A minibinder against a Thiomicrorhabdus PilZ domain protein

The binder covers a surface where strands, loops and a helix of the target meet, mixing charged side chains with aromatic ones. The target is a PilZ domain-containing protein from Thiomicrorhabdus, possibly just one domain of it, and the binder is a helical protein of 91 residues.

Target sequence: MDTAIQLDSRVKTSRKVIVHGRNGQAEGELVDLSLKGVGVIVNRGAREGTELEAEFELPALGTFRVFHLLGKVTHRHNTGDQVYLTIAFNKLNDEDQAALEDFINYKNRLSRLNKKEFS

Starting binder sequence: SEAEQILESVEYLAYELKKSKKNGKFTPEVLKLFKKLFLRFRKLLKELKKNGNGKEFKKYAKIFIRILKEVPEFFDEEEIKEIKKLLKEVQ

All structures and outcomes here are computed predictions, untested by experiment. Each design makes replacements in the template, the best binder so far, and is compared with it. Replaced residues always belong to the binder.

1. What happens with arginine in place of Tyr12 and leucine in place of Tyr15? The design scores far below the template and has no reliable pose. In the binder's first helix, Tyr12 lies against target Pro59, Ala60 and Tyr106 and hydrogen-bonds to Asp102 and the backbone of Leu61 and Gly62. Tyr15 meets target Tyr106 and Arg109. Losing either ring could account for the result.

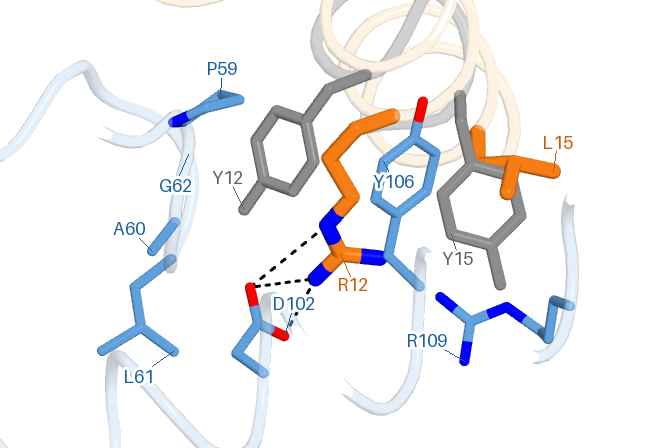
Arginine in place of Tyr12 and leucine in place of Tyr15 near target Pro59, Asp102, Tyr106 and Arg109, with old side chains gray, new ones orange and target residues blue. Here and below, any dashes link polar atoms that lie close in one sampled model; only those that persist from model to model count as bonds in the text.

2. How does aspartate in place of both Glu8 and Glu11 fare? It is predicted to destabilize the complex, leaving the binder's position uncertain. Glu8 forms salt bridges with target Arg15 and Lys107 and a hydrogen bond with Thr13, while Glu11 only grazes the target. Aspartate keeps the charge but may be too short for position 8.

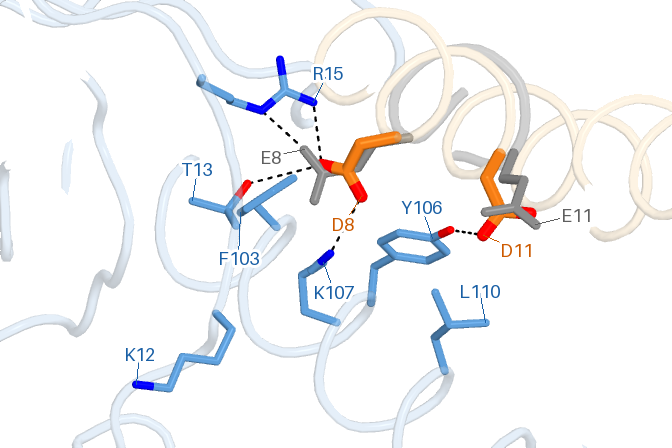
Aspartate in place of Glu8 and Glu11, with target Thr13, Arg15, Tyr106 and Lys107.

3. What about glutamine in place of Glu4 and tyrosine in place of Leu33? The predicted effect is negative, and no dependable pose emerges. Glu4 hydrogen-bonds to target Ser14, and Leu33, in the second helix, rests on target Thr63 and Phe64. Tyrosine may crowd that spot, though the lost charge could also matter.

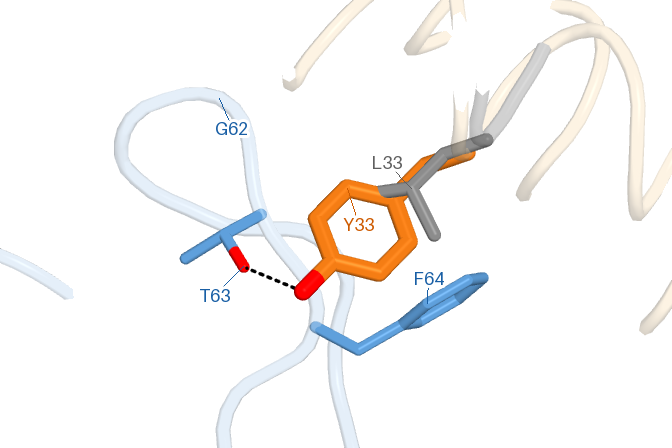
Tyrosine in place of Leu33, with target Gly62, Thr63 and Phe64.

4. What comes of phenylalanine in place of Leu13 and isoleucine in place of Leu87? This design scores far above the template and takes over that role. Leu13 only brushes target Gly62, whereas the ring lies against Pro59, Gly62, Thr63 and Phe64, apparently filling space that leucine leaves open. Binder Glu11 also gains a hydrogen bond to target Tyr106. Position 87, in the fourth helix, makes no lasting contact, so phenylalanine is the likelier cause.

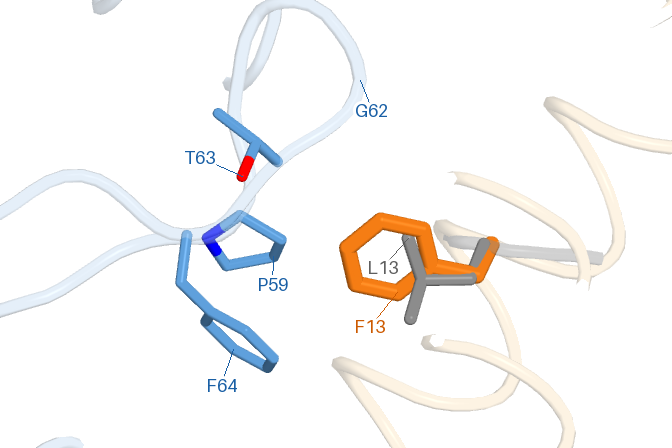
Phenylalanine in place of Leu13, with target Pro59, Gly62, Thr63 and Phe64.

5. How does the complex respond to asparagine in place of Gln5 and proline in place of Glu11? The pair is predicted to destabilize it. The shorter asparagine hardly reaches target Arg15, where glutamine rests. Proline still touches target Tyr106 but loses the hydrogen bond, and it may distort the first helix.

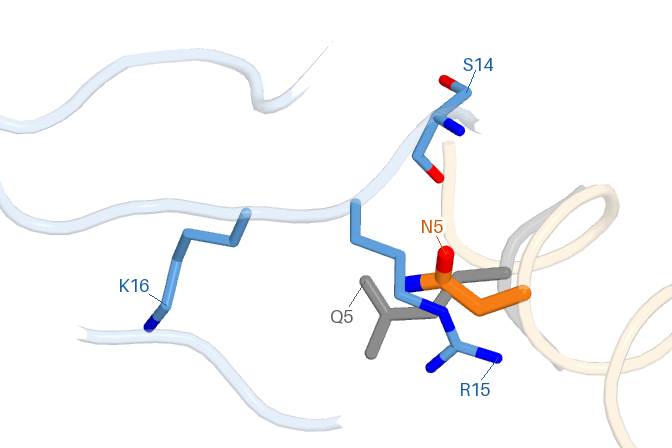
Asparagine in place of Gln5, with target Ser14, Arg15 and Lys16.

6. What follows from aspartate in place of Glu4 and asparagine in place of Phe13? The predicted effect is strongly negative, and the binder cannot be placed reliably. Glu4 scarcely meets the target in this template, so the probable cause is a small polar side chain where a ring covers target Pro59 and Phe64.

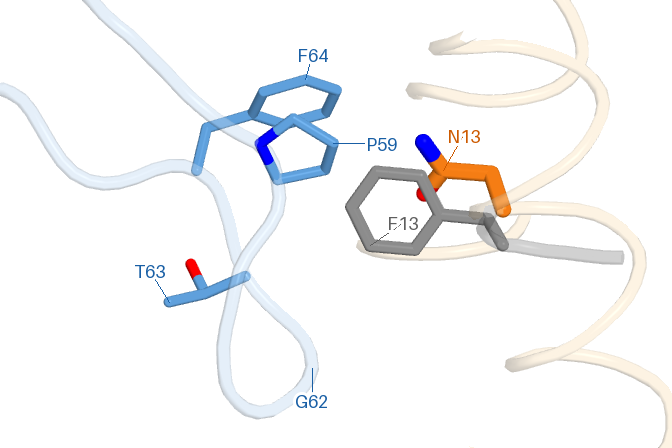
Asparagine in place of Phe13, with target Pro59, Gly62, Thr63 and Phe64.

7. And lysine in place of Glu11, with leucine in place of Phe13? The design scores far below the template. Leucine keeps only a glancing contact with target Phe64, again suggesting that the site suits a ring. Lysine trades Glu11's contacts with target Tyr106 for a backbone hydrogen bond and brings positive charge to an already basic helix, so both may contribute.

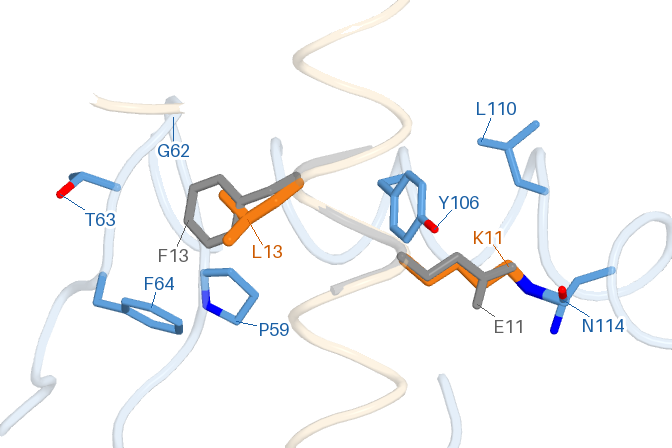
Lysine in place of Glu11 and leucine in place of Phe13, with target Pro59, Phe64 and Tyr106.

8. What do asparagine in place of Ser9 and glutamate in place of Lys69 do? Together they are predicted to destabilize the complex. Like serine, asparagine hydrogen-bonds to target Arg15 and touches Phe64, while position 69, in the third helix, has no steady partner. Binder Glu11 loses its hydrogen bond to target Tyr106, but the replaced residues' own contacts offer no explanation.

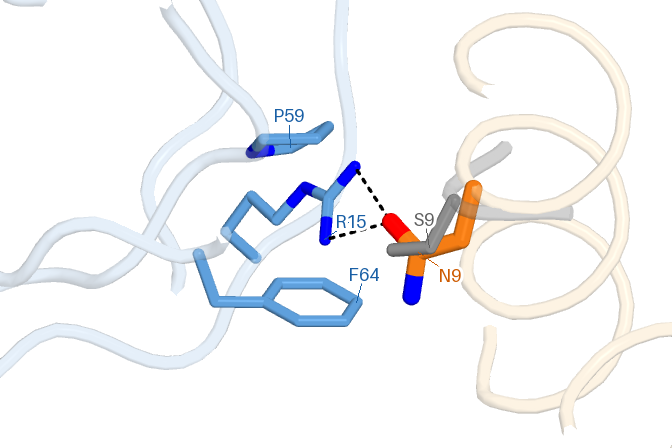
Asparagine in place of Ser9, with target Arg15, Pro59 and Phe64.

9. Where do leucine in place of Ser9 and histidine in place of Lys19 leave the design? It scores far below the template, without a trustworthy pose. Lys19 only skims target Asp102. Leucine cannot reproduce serine's hydrogen bond to target Arg15 and adds bulk, making it the stronger suspect.

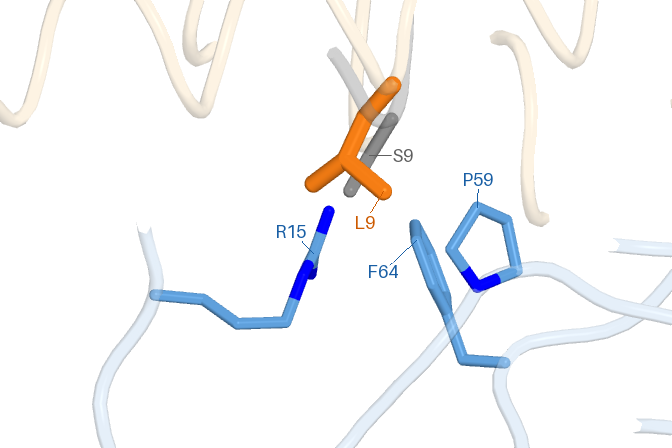
Leucine in place of Ser9, with target Arg15, Pro59 and Phe64.

10. What is the effect of tyrosine in place of Gln5 and valine in place of Tyr12? The predicted effect is large and negative. Position 5 still leans on target Arg15. Valine touches target Pro59, Phe103 and Tyr106 but loses the hydrogen bonds to Asp102 and the Leu61–Gly62 backbone, suggesting that nonpolar contact alone falls short here.

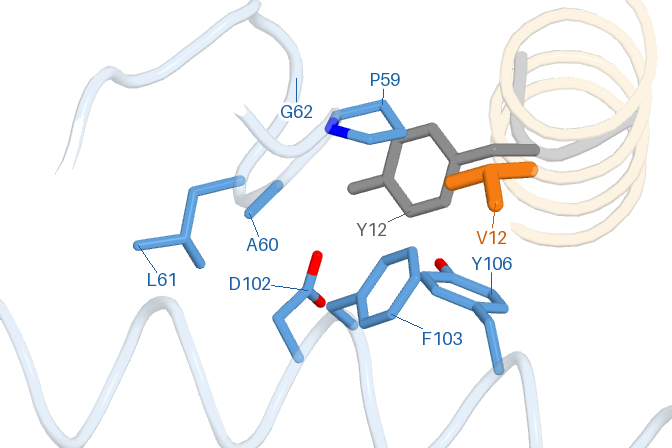
Valine in place of Tyr12, with target Pro59, Leu61, Gly62, Asp102 and Tyr106.

11. How do proline in place of Glu4 and glutamate in place of Gln5 perform? They are predicted to stabilize the complex, and this becomes the template. Glu5 adds a salt bridge to target Arg15 and a hydrogen bond to the Lys16 backbone, which may outweigh repulsion from target Glu57. Proline, often tolerated near a helix's start, grazes target Ser14 just as Glu4 does.

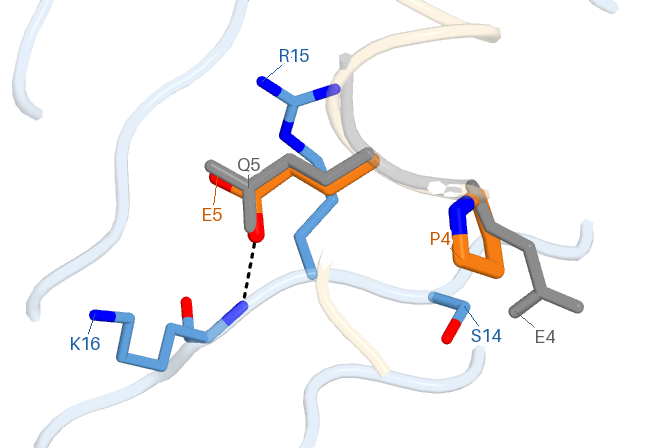
Glutamate in place of Gln5 and proline in place of Glu4, with target Ser14, Arg15 and Lys16.

12. What happens with alanine in place of Ile6 and isoleucine in place of Lys36? The result scores far below the template. Neither position holds a contact with the target, yet binder Glu5 loses its bond to the target backbone and binder Leu33 leaves target Thr63. The first and second helices may sit differently against each other.

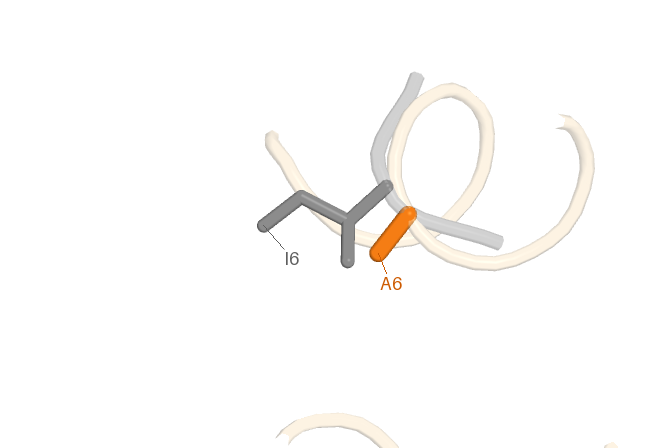
Alanine in place of Ile6, with no target residue near enough to draw.

13. What of asparagine in place of both Ser9 and Leu33? The predicted effect is negative. Asn9 preserves serine's contacts, while Asn33 touches target Phe64 instead of Thr63. A polar amide may suit this patch less well than leucine, though Asn9 could share the cost.

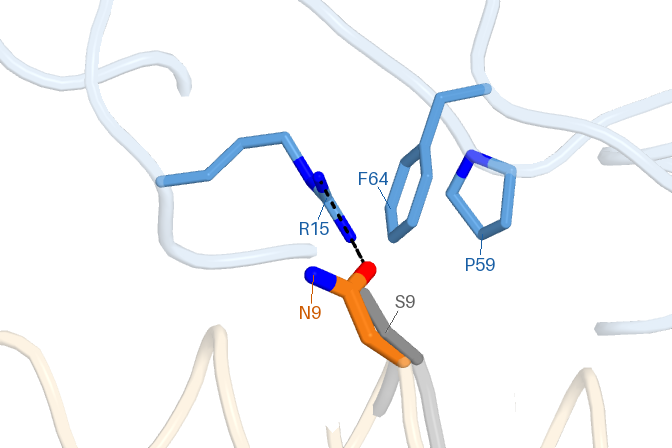
Asparagine in place of Ser9, with target Arg15, Pro59 and Phe64.

14. How do glycine in place of Ala3 and leucine in place of Phe41 turn out? They are predicted to destabilize the complex. Neither site engages the target, but binder Glu8 and Glu11 each lose contact of some kind with target Tyr106. Glycine may loosen the first helix, or leucine may weaken the second helix's packing.

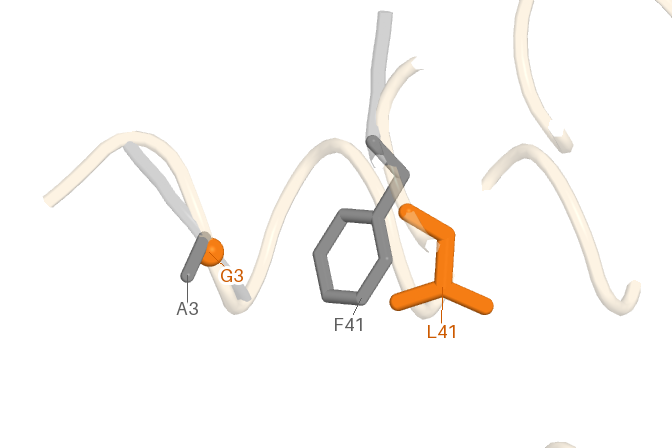
Glycine in place of Ala3 and leucine in place of Phe41, with no target residue in range.

15. What does aspartate in place of both Ser9 and Glu11 bring? The design scores above the template and succeeds it. Asp9 turns the hydrogen bond with target Arg15 into a salt bridge and still touches Phe64. Asp11 keeps hold of target Tyr106 and adds a salt bridge to Arg109. Either could supply the gain, and Asp11's presence here points to Asp8 as the trouble in design 2.

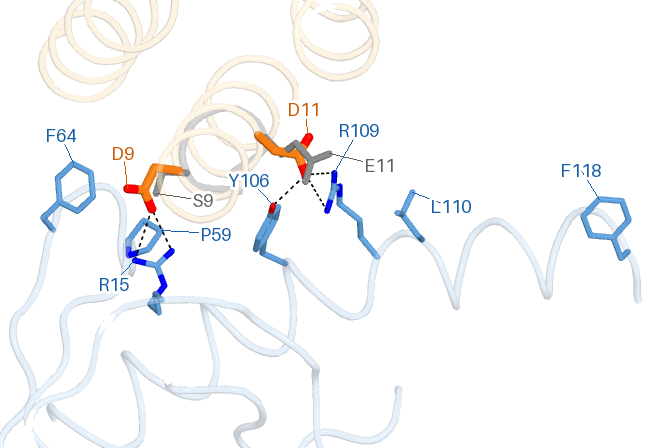
Aspartate in place of Ser9 and Glu11, with target Arg15, Phe64, Tyr106 and Arg109.

16. And isoleucine in place of Leu45, with lysine in place of Glu73? The predicted effect is strongly negative. These sites, in the second helix and a loop, make no stable target contacts, and small shifts elsewhere hardly explain the drop. Altered internal packing or added positive charge may be responsible.

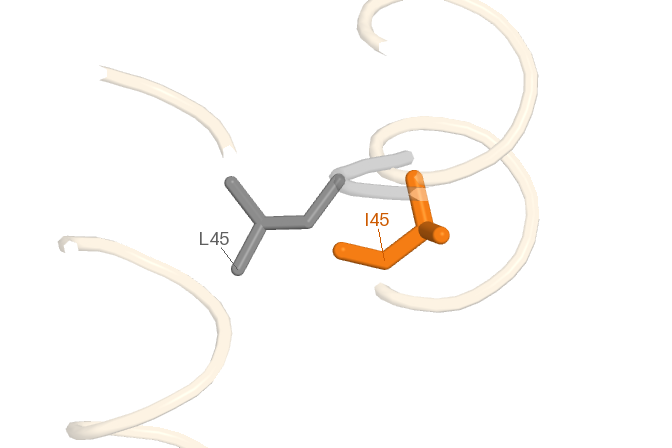
Isoleucine in place of Leu45, with no target residue close by.

17. What results from glycine in place of Ala3 and glutamate in place of Lys69? They are predicted to destabilize the complex considerably. Neither site holds the target directly, yet binder Glu5 loses its salt bridge to target Arg15, perhaps because glycine frays the helix. Both replacements also appear in earlier losing designs, but never alone.

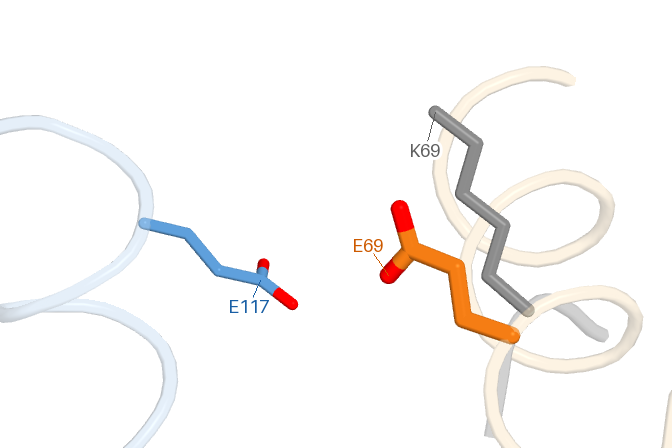
Glutamate in place of Lys69 near target Glu117, with the old binder laid onto the new pose.

18. How does the design fare with asparagine in place of Asp9 and serine in place of Asp11? It scores below the template. Hydrogen bonds to target Arg15 and Tyr106 are still made, but these positions lose their salt bridges to Arg15 and Arg109, suggesting that charge matters beyond hydrogen bonding.

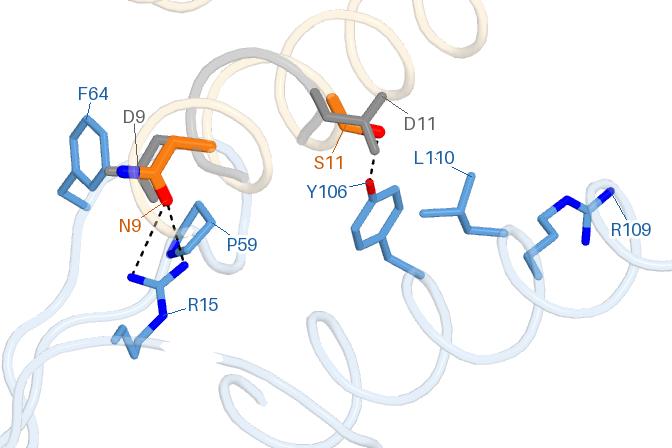
Asparagine in place of Asp9 and serine in place of Asp11, with target Arg15, Tyr106 and Arg109.

19. What about glutamine in place of both Glu5 and Asp11? The predicted effect is negative. Gln5 still touches target Arg15, and Gln11 target Tyr106, but the salt bridges and Asp11's hydrogen bond disappear. A new salt bridge from binder Arg66 to target Glu117 apparently does not compensate.

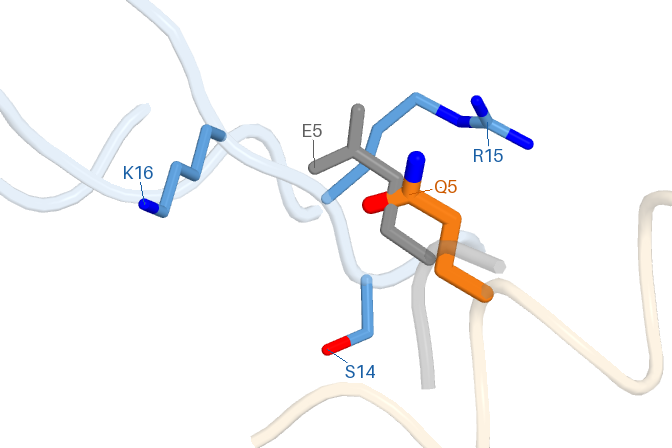
Glutamine in place of Glu5, with target Ser14, Arg15 and Lys16.

Design 15 is the best overall. It carries Pro4, Glu5, Asp9, Asp11, Phe13 and Ile87, scores far above the starting binder and has a confidently predicted interface.

Final binder sequence: SEAPEILEDVDYFAYELKKSKKNGKFTPEVLKLFKKLFLRFRKLLKELKKNGNGKEFKKYAKIFIRILKEVPEFFDEEEIKEIKKLIKEVQ

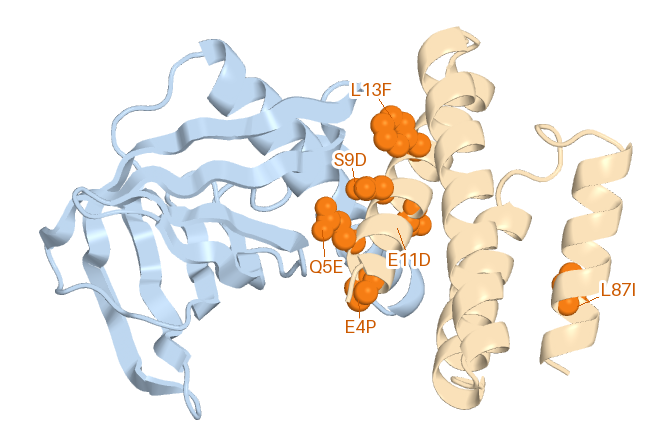
The final complex, with the target pale blue, the binder pale orange and side chains that differ from the start as orange spheres.

What does this target want from a binder? The predictions favor a first helix with aromatic residues surrounded by acidic ones. Binder Phe13 covers the target's Pro59–Phe64 stretch, Tyr12 combines ring contact with hydrogen bonds to that backbone and to target Asp102, and Tyr15 meets target Tyr106 and Arg109. Binder Glu5, Glu8 and Asp9 pair with target Arg15, Glu8 also reaches Lys107, and Asp11 pairs with Arg109. From the second helix, nonpolar Val30, Leu33 and Leu37 cover target Gly62 to Phe64.

The predictions disfavor removing the rings, neutralizing those acids, shortening Glu8, putting leucine at position 9 or making position 33 polar. Designs that alter the binder's helices away from the interface can also lose heavily. Because replacements come in pairs, each single-position preference remains an inference.